Binder variants against a Methylobacterium GCN5 family acetyltransferase

The target is a GCN5 family acetyltransferase from unclassified Methylobacterium.

Target sequence: MSTSTTSIRRARPTDADRLSDVFDETWREAYRGLIPGVSLERMIARRSAQWWLGAAQRRRPLVVVETGEGVVGYAVYGPARSRGLGTEGEIDELYIRPEHQGLGLGRRLFRAVRNDMHDHGLHTVGVWALEGNDRAETFYLGLGATVAGRGTDSIAGSVLPKVGYRFA

Starting minibinder: SKEEYFKRMIKEMEEKVQELDGKVLYYEELMDEYYYKDKKKHEEAKEMFEYYKDKYNEYEKVEAAAENAFDNGDSKEVDKRIEEYKKL

Predicted structure:
């Protein structure tokens, strides 16, 4: 029996293929049934492994969750970009592979991201999630968020409502 | 042929969407670069980001609609979406 450890660390360029795989899997699950399937596949294809190699080298923080099975989740975050939440920081993306959900990894990833943002002066944090995403709602409210805004995203020609969560 | 024309135009629309996505990314990077360094340059980059994000959404919406119509064999709708694209 091997002992598995979990670590949360900055992404490296060598994570690009694995990040692409995690993104493909989680994005398909998140948007399945919300936009046309061919549109979803086109969006996924735009984030090739080469795209992820670039992302791992950019200024905007990208961290990964690594287990004995490799990279199983990631988060992208930094200074707030979106309107409507009034926060200093923003989590752009936070995903854990479906097979690894329900094990507390999302909470650990969130805490690590939140700590890093606090270390850089980003004390209030916002995150958007699609309206009706009950898993995201339960997750963020359970972590102490309040609902701070509503809006829409235009995703592959579809207008999808979203809810903004704020952490003070 | 008409099918070849549609395929060529849809590819052109996809390339435009990819170009706009590149602009959005570029200004996102400038926003992050200037956030701690230069408040004025940060705000200028944010304005450009918002401009190109809006343009991206406009083109992506029309491109996605054209591709859907093409996949469904709806030639009139493809023509309509190509004309919308040309007016952007």
């Amino acid at each position: 029996m091997s002992t598995s450890t979990t670590s949360i660390r900055r992404a490296r360029p060598t994570d690009a293929d694995r990040l692409s795989d995690v993104f493909d899997e989680t994005w398909r699950e998140a948007y399945r049934g919300l936009i046309p399937g061919v549109s979803l596949e086109r969006m996924i294809a735009r984030r090739s492994a080469q795209w992820w190699l670039g992302a791992a080298q950019r200024r905007r923080p990208l961290v990964v969750v690594e287990t004995g099975e490799g990279v199983v989740g990631y988060a992208v975050y930094g200074p707030a970009r979106s309107r409507g939440l009034g926060t200093e920081g923003e989590i752009d993306e936070l995903y854990i592979r479906p097979e690894h959900q329900g094990l507390g990894l999302g909470r650990r990833l969130f805490r690590a991201v939140r700590n890093d943002m606090h270390d850089h002066g980003l004390h209030t944090v916002g995150v958007w999630a699609l309206e009706g995403n009950d898993r995201a709602e339960t997750f963020y409210l359970g972590l102490g968020a309040t609902v701070a805004g509503r809006g829409t995203d235009s995703i592959a020609g579809s207008v999808l409502p979203k809810v903004g969560y704020r952490f003070a | 042929s008409k099918e070849e024309y549609f395929k060529r135009m849809i590819k052109e629309m996809e390339e435009k969407v990819q170009e706009l996505d590149g602009k959005v990314l570029y200004y996102e990077e400038l926003m992050d670069e200037y956030y701690y360094k230069d408040k004025k340059k940060h705000e200028e980059a944010k304005e450009m980001f918002e401009y190109y994000k809006d343009k991206y959404n406009e083109y992506e919406k029309v491109e996605a609609a054209a591709e859907n119509a093409f996949d469904n064999g709806d030639s009139k709708e493809v023509d309509k979406r190509i004309e919308e694209y040309k007016k952007l």

Nothing was measured in a lab: the structures and the effect of each swap are computed predictions.

The first mutant, E63Y, leaves predicted binding unchanged. On binder helix 2, the glutamate only grazes target R46 and the tyrosine only grazes target R42, so neither seems to contribute much. The start remains the running best.

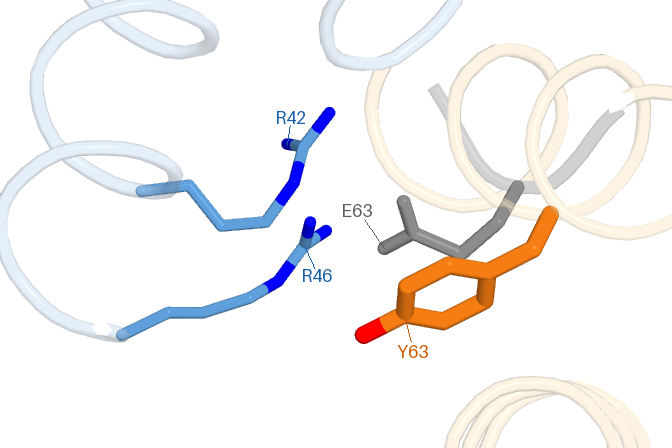
E63Y beside target R42 and R46, with the old side chain gray, the new one orange and target residues blue. Dashes in these pictures mark polar contacts in a single prediction; the description keeps to bonds found in a majority of the models.

Pairing E14P with D32L on helix 1 is predicted to be neutral and is not kept. Binder position 14 hardly reaches the target either way. D32 loses its salt bridges to target R60 and R81, but the leucine lies against R59, R60 and P79, and binder E28 picks up a bridge to R60, which may compensate.

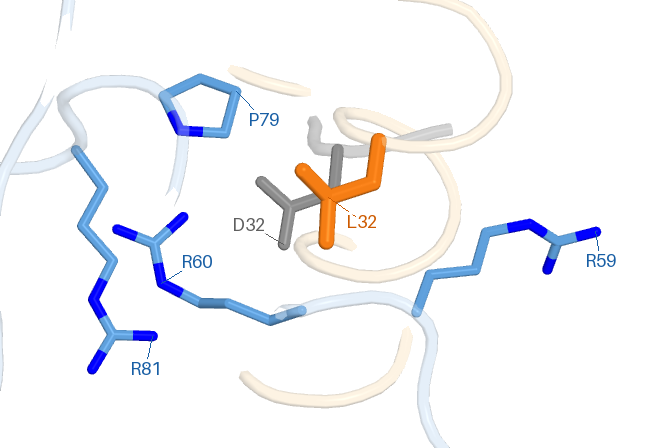
D32L with target R59, R60, P79 and R81.

E50R with A64K ranks far worse. Binder E50 had paired with target R83 and A64 had rested on target A156, whereas the mutant cannot be placed reliably. Adding positive charge opposite arginines is a plausible cause, though neither swap is isolated.

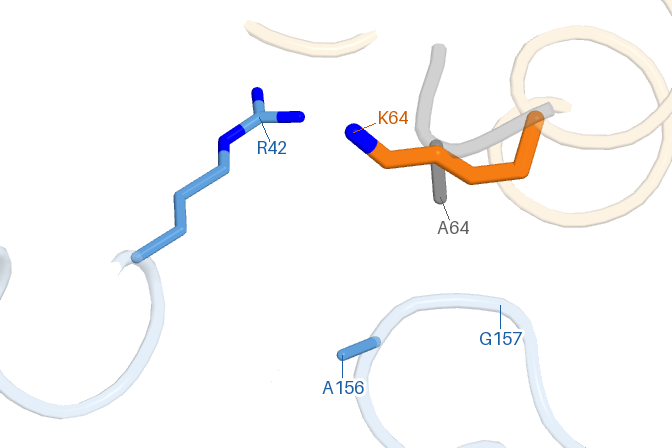
A64K with target R42, A156 and G157.

E29R plus N57D gives a large predicted loss, again without a trustworthy binding geometry. Binder N57 had no stable contact, while E29 had a salt bridge to target R58, so the charge reversal is the likelier culprit.

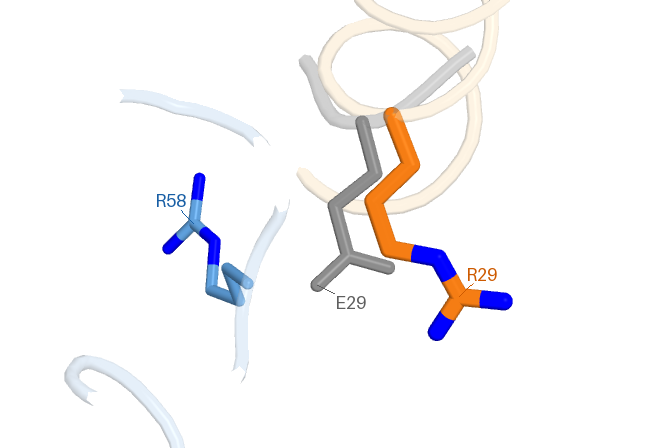
E29R beside target R58.

With L25N, predicted binding is reduced. The helix 1 leucine leans on target R58, which the asparagine scarcely reaches, and a new bridge from binder E60 to target R46 does not make up the difference. Arginine has a hydrocarbon stem, which probably suits a nonpolar neighbor.

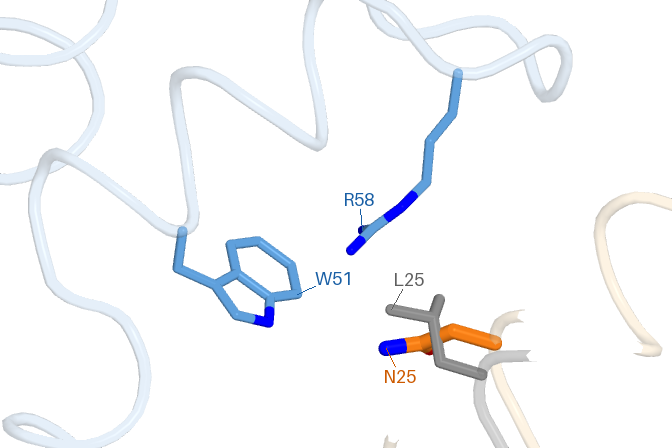
L25N with target W51 and R58.

The modelled interaction gets much weaker with N57H and N68F, both on helix 2. Binder N57 had no lasting contact and N68 only brushed target P36. The mutant's placement is uncertain, and those sparse contacts do not explain the loss.

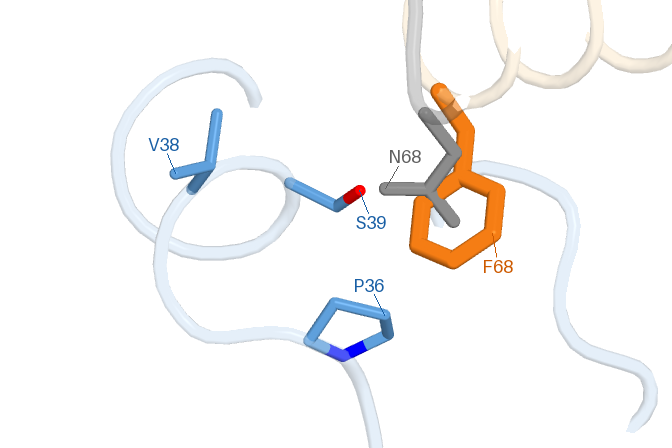
N68F with target P36, V38 and S39.

K46Y with E63L improves predicted binding and becomes the running best. On helix 2, binder K46 had no steady partner, but Y46 lies against target R83. L63, like the glutamate, only skims target R46. Binder E43, E60 and D71 gain salt bridges to target R83, R46 and R42 respectively, while E60 and A64 let go of target A156. An aromatic ring suits an arginine neighbor better than lysine does, although the credit belongs to the pair.

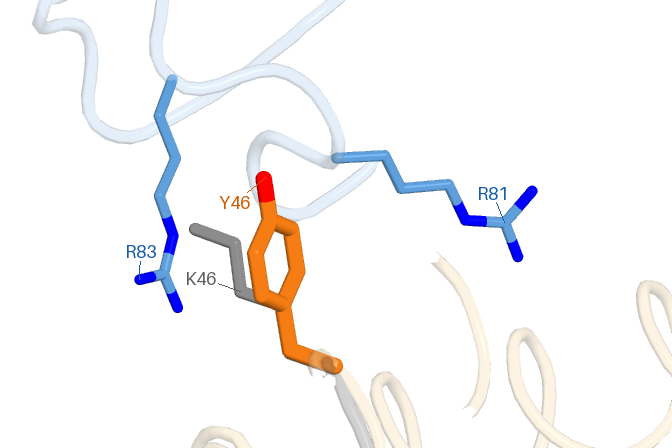
K46Y with target R81 and R83.

Y36T with E43R is predicted to be strongly deleterious. Binder Y36 had packed against target H120 and hydrogen bonded to its backbone, and E43 had bridged to target R83. Neither replacement holds a contact, and binder L25 comes off target R58. Either swap could account for the drop.

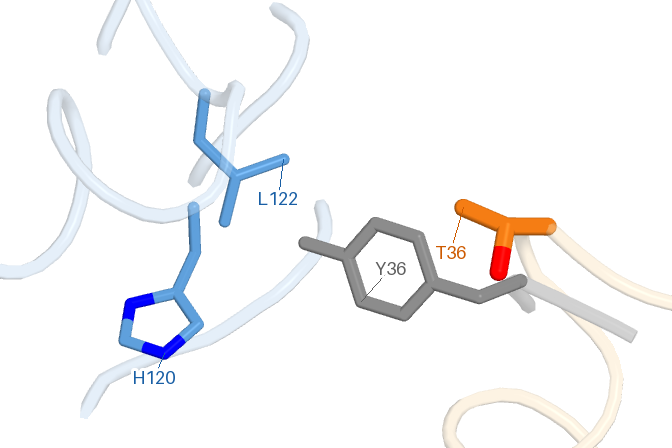
Y36T with target H120 and L122.

E29R alone ranks far worse than the running best. The arginine still lies against target R58, but binder M31 and E33 lose their packing on target R81 and R59. Repulsion from this basic patch probably unsettles helix 1, which supports the earlier suspicion about this swap.

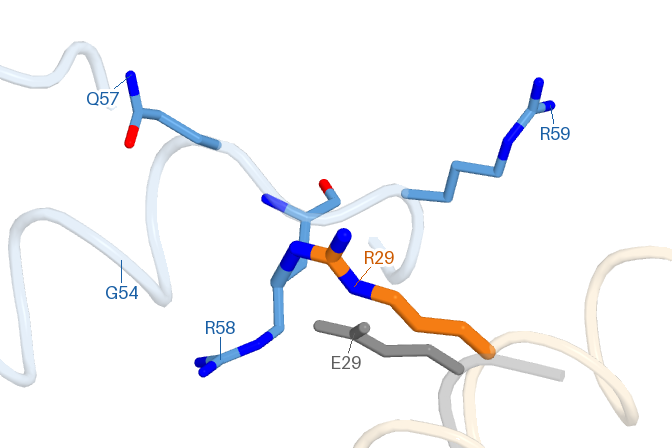
E29R with target G54, Q57, R58 and R59.

Combining Y35R and N68A sharply reduces predicted binding, and the binder sits differently. Its Y35 had rested on target P79 and L122. R35 instead contacts target G78 and P79 and bridges to D92, but comes close to the like charges of R60 and R81. A68 loses the asparagine's faint contact with target P36 and S39. With the whole binder shifted, blame is hard to assign.

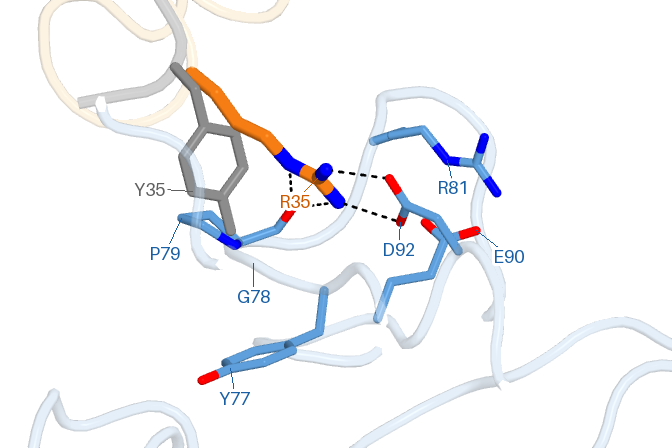
Y35R, with the old binder laid onto the new pose, among target Y77, G78, P79, R81, E90 and D92.

E14D with D21E brings a predicted gain, and both helix 1 swaps carry forward. Neither old residue held a contact in the running best. Now D14 forms a salt bridge with target R46, and E21 just reaches it. Binder V17 settles against that arginine too, while E60 and L63 engage target R42 as D71 releases it. Charge is conserved, so the placement of the carboxylates seems to matter.

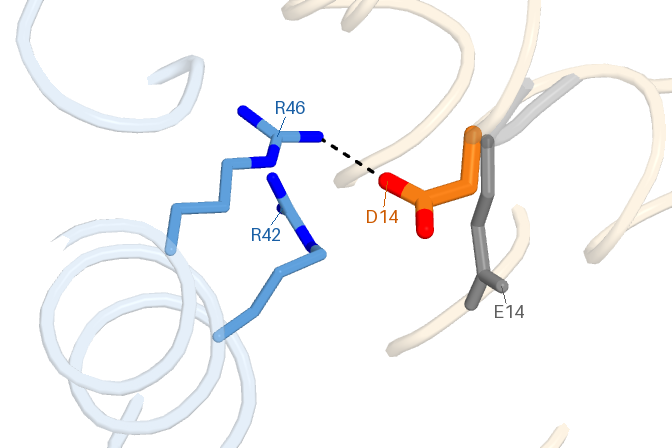
E14D with target R42 and R46.

The modelled interaction gets stronger with E28G, which joins the running best. Binder E28 had packed and paired with target R81, whereas glycine hydrogen bonds to it through the backbone. Binder F49 now meets R81 as well, and E29 gains packing on target R59 and a hydrogen bond to the backbone of R60. Glycine usually costs helix stability, but here removing the side chain may allow a closer fit.

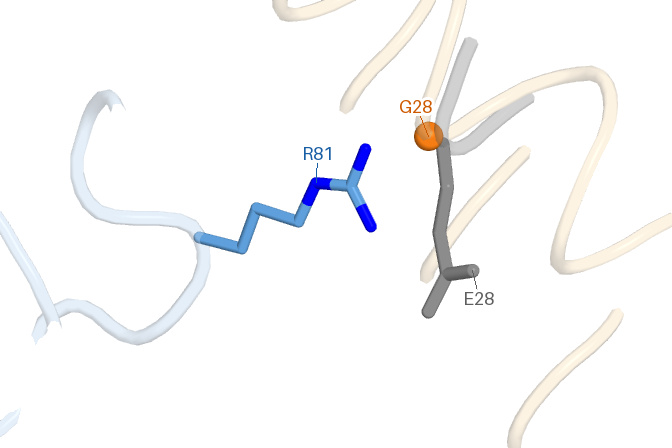
E28G beside target R81.

E29D with N57D ranks about the same and is set aside. Binder D29 stays against target R58 and R59, trading hydrogen bonds to the backbone of R59 and R60 for a salt bridge to R81. Binder position 57 touches target S154 as either amide or acid.

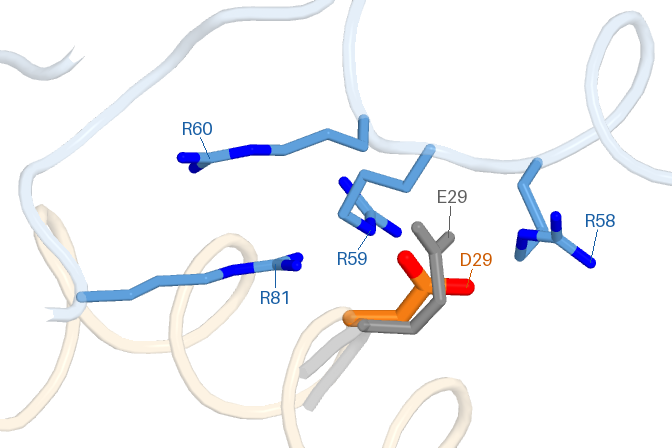
E29D in the double mutant, with target R58, R59, R60 and R81.

E29D by itself is also predicted to be neutral, so E29 stays. The backbone hydrogen bonds again give way to salt bridges, now with target R58 and R81. Either acid appears to suit this patch.

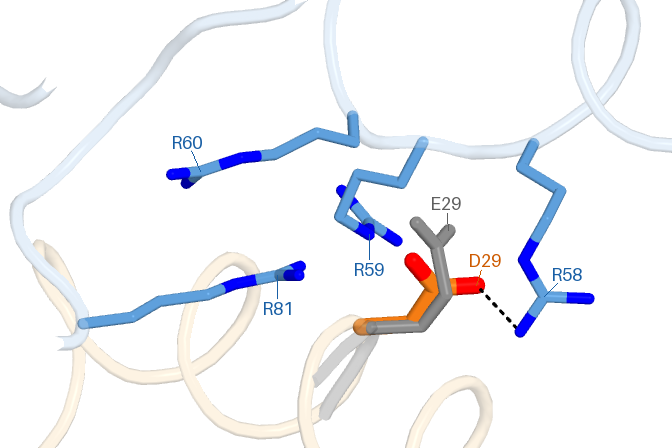
E29D alone, with target R58, R59, R60 and R81.

Y35R on its own leaves predicted binding unchanged and is not kept. The arginine loses target L122, keeps P79 and hydrogen bonds to the backbone of A80. Among other shifts, binder E33 gains a bridge to target R59 while Y36 loses its hydrogen bond to target H120. The earlier loss with Y35R may therefore reflect N68A, the combination or the different background.

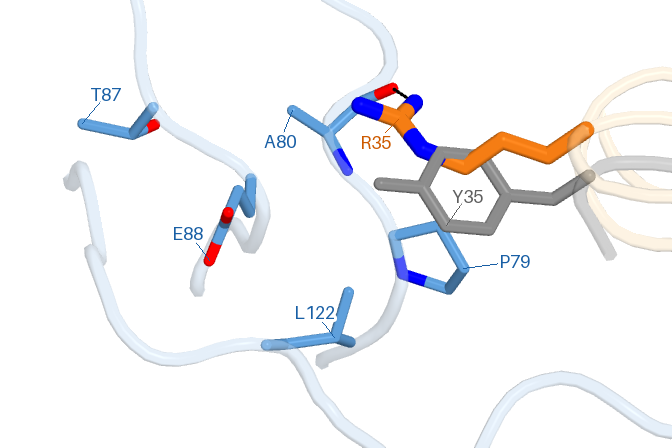
Y35R with target P79, A80, T87, E88 and L122.

Q18E with E29K ranks worse. Binder E18 has a looser hold on target R46 than the glutamine did. K29 gives up the glutamate's contacts with target R58, R59 and R60 and merely brushes R81. Binder V17 and Y56 also lose target R46. The result fits a dislike of positive charge at position 29, though Q18E may contribute.

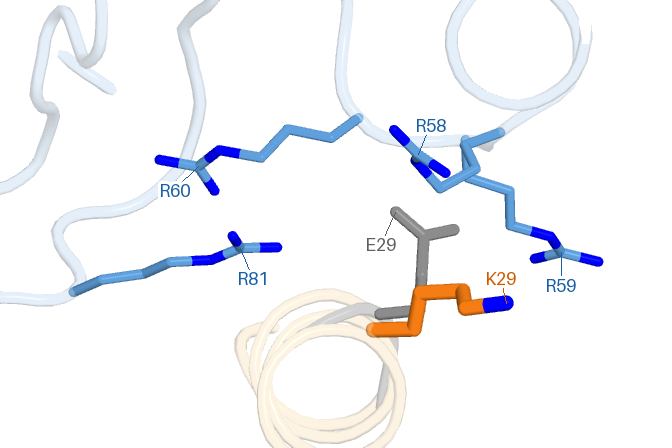
E29K with target R58, R59, R60 and R81.

N57D with E67D produces no predicted gain or loss, and the running best stands. Binder D57 still touches target S154, and D67 retains the packing on target V38 and R42 and the bridge to R42. The shorter acid apparently reaches far enough.

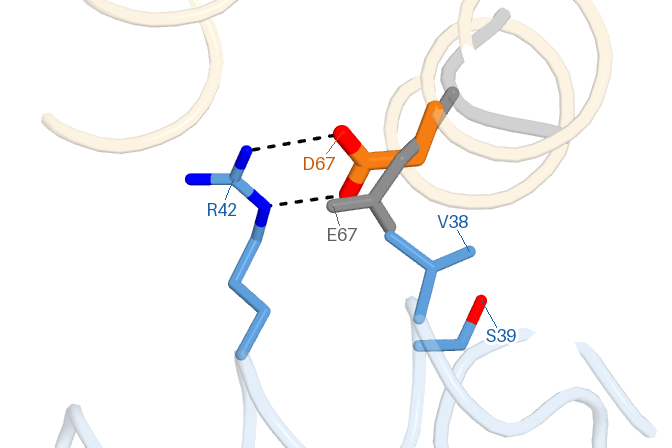
E67D with target V38, S39 and R42.

The best design overall carries E14D, D21E, E28G, K46Y and E63L. It ranks far better than the start and has a confidently predicted interface.

Final sequence: SKEEYFKRMIKEMDEKVQELEGKVLYYGELMDEYYYKDKKKHEEAYEMFEYYKDKYNEYEKVLAAAENAFDNGDSKEVDKRIEEYKKL

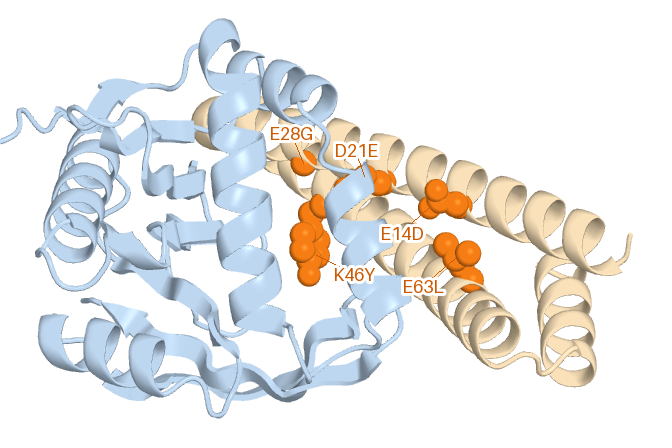
The final complex, with the target pale blue, the binder pale orange and side chains that differ from the start as orange spheres.

The predictions favor a binder that meets this target's arginines with acids for their charged tips and nonpolar or aromatic groups along their sides. On helix 1, that means D14, V17 and Q18 at target R46, leucine at 25 against target R58, and either acid at 29. D32 pairs with target R60 and R81, though leucine is tolerated there in one double mutant. Glycine is preferred to glutamate at 28, even at the price of a salt bridge. Binder Y35 and Y36 cover target P79, L122 and H120, with Y35 replaceable by arginine in the final background.

On helix 2, the favored arrangement puts E43 and Y46 at target R83, F49 at target R81, Y56 and E60 at target R46, and L63 and an acid at 67 against target R42. The clearest things to avoid are positive charge at binder position 29 and asparagine in place of L25. E50R with A64K, Y36T with E43R, and both mutants that replace N68 also bring large predicted losses, but those warnings apply to the pairs, since no single swap in them is shown to be responsible.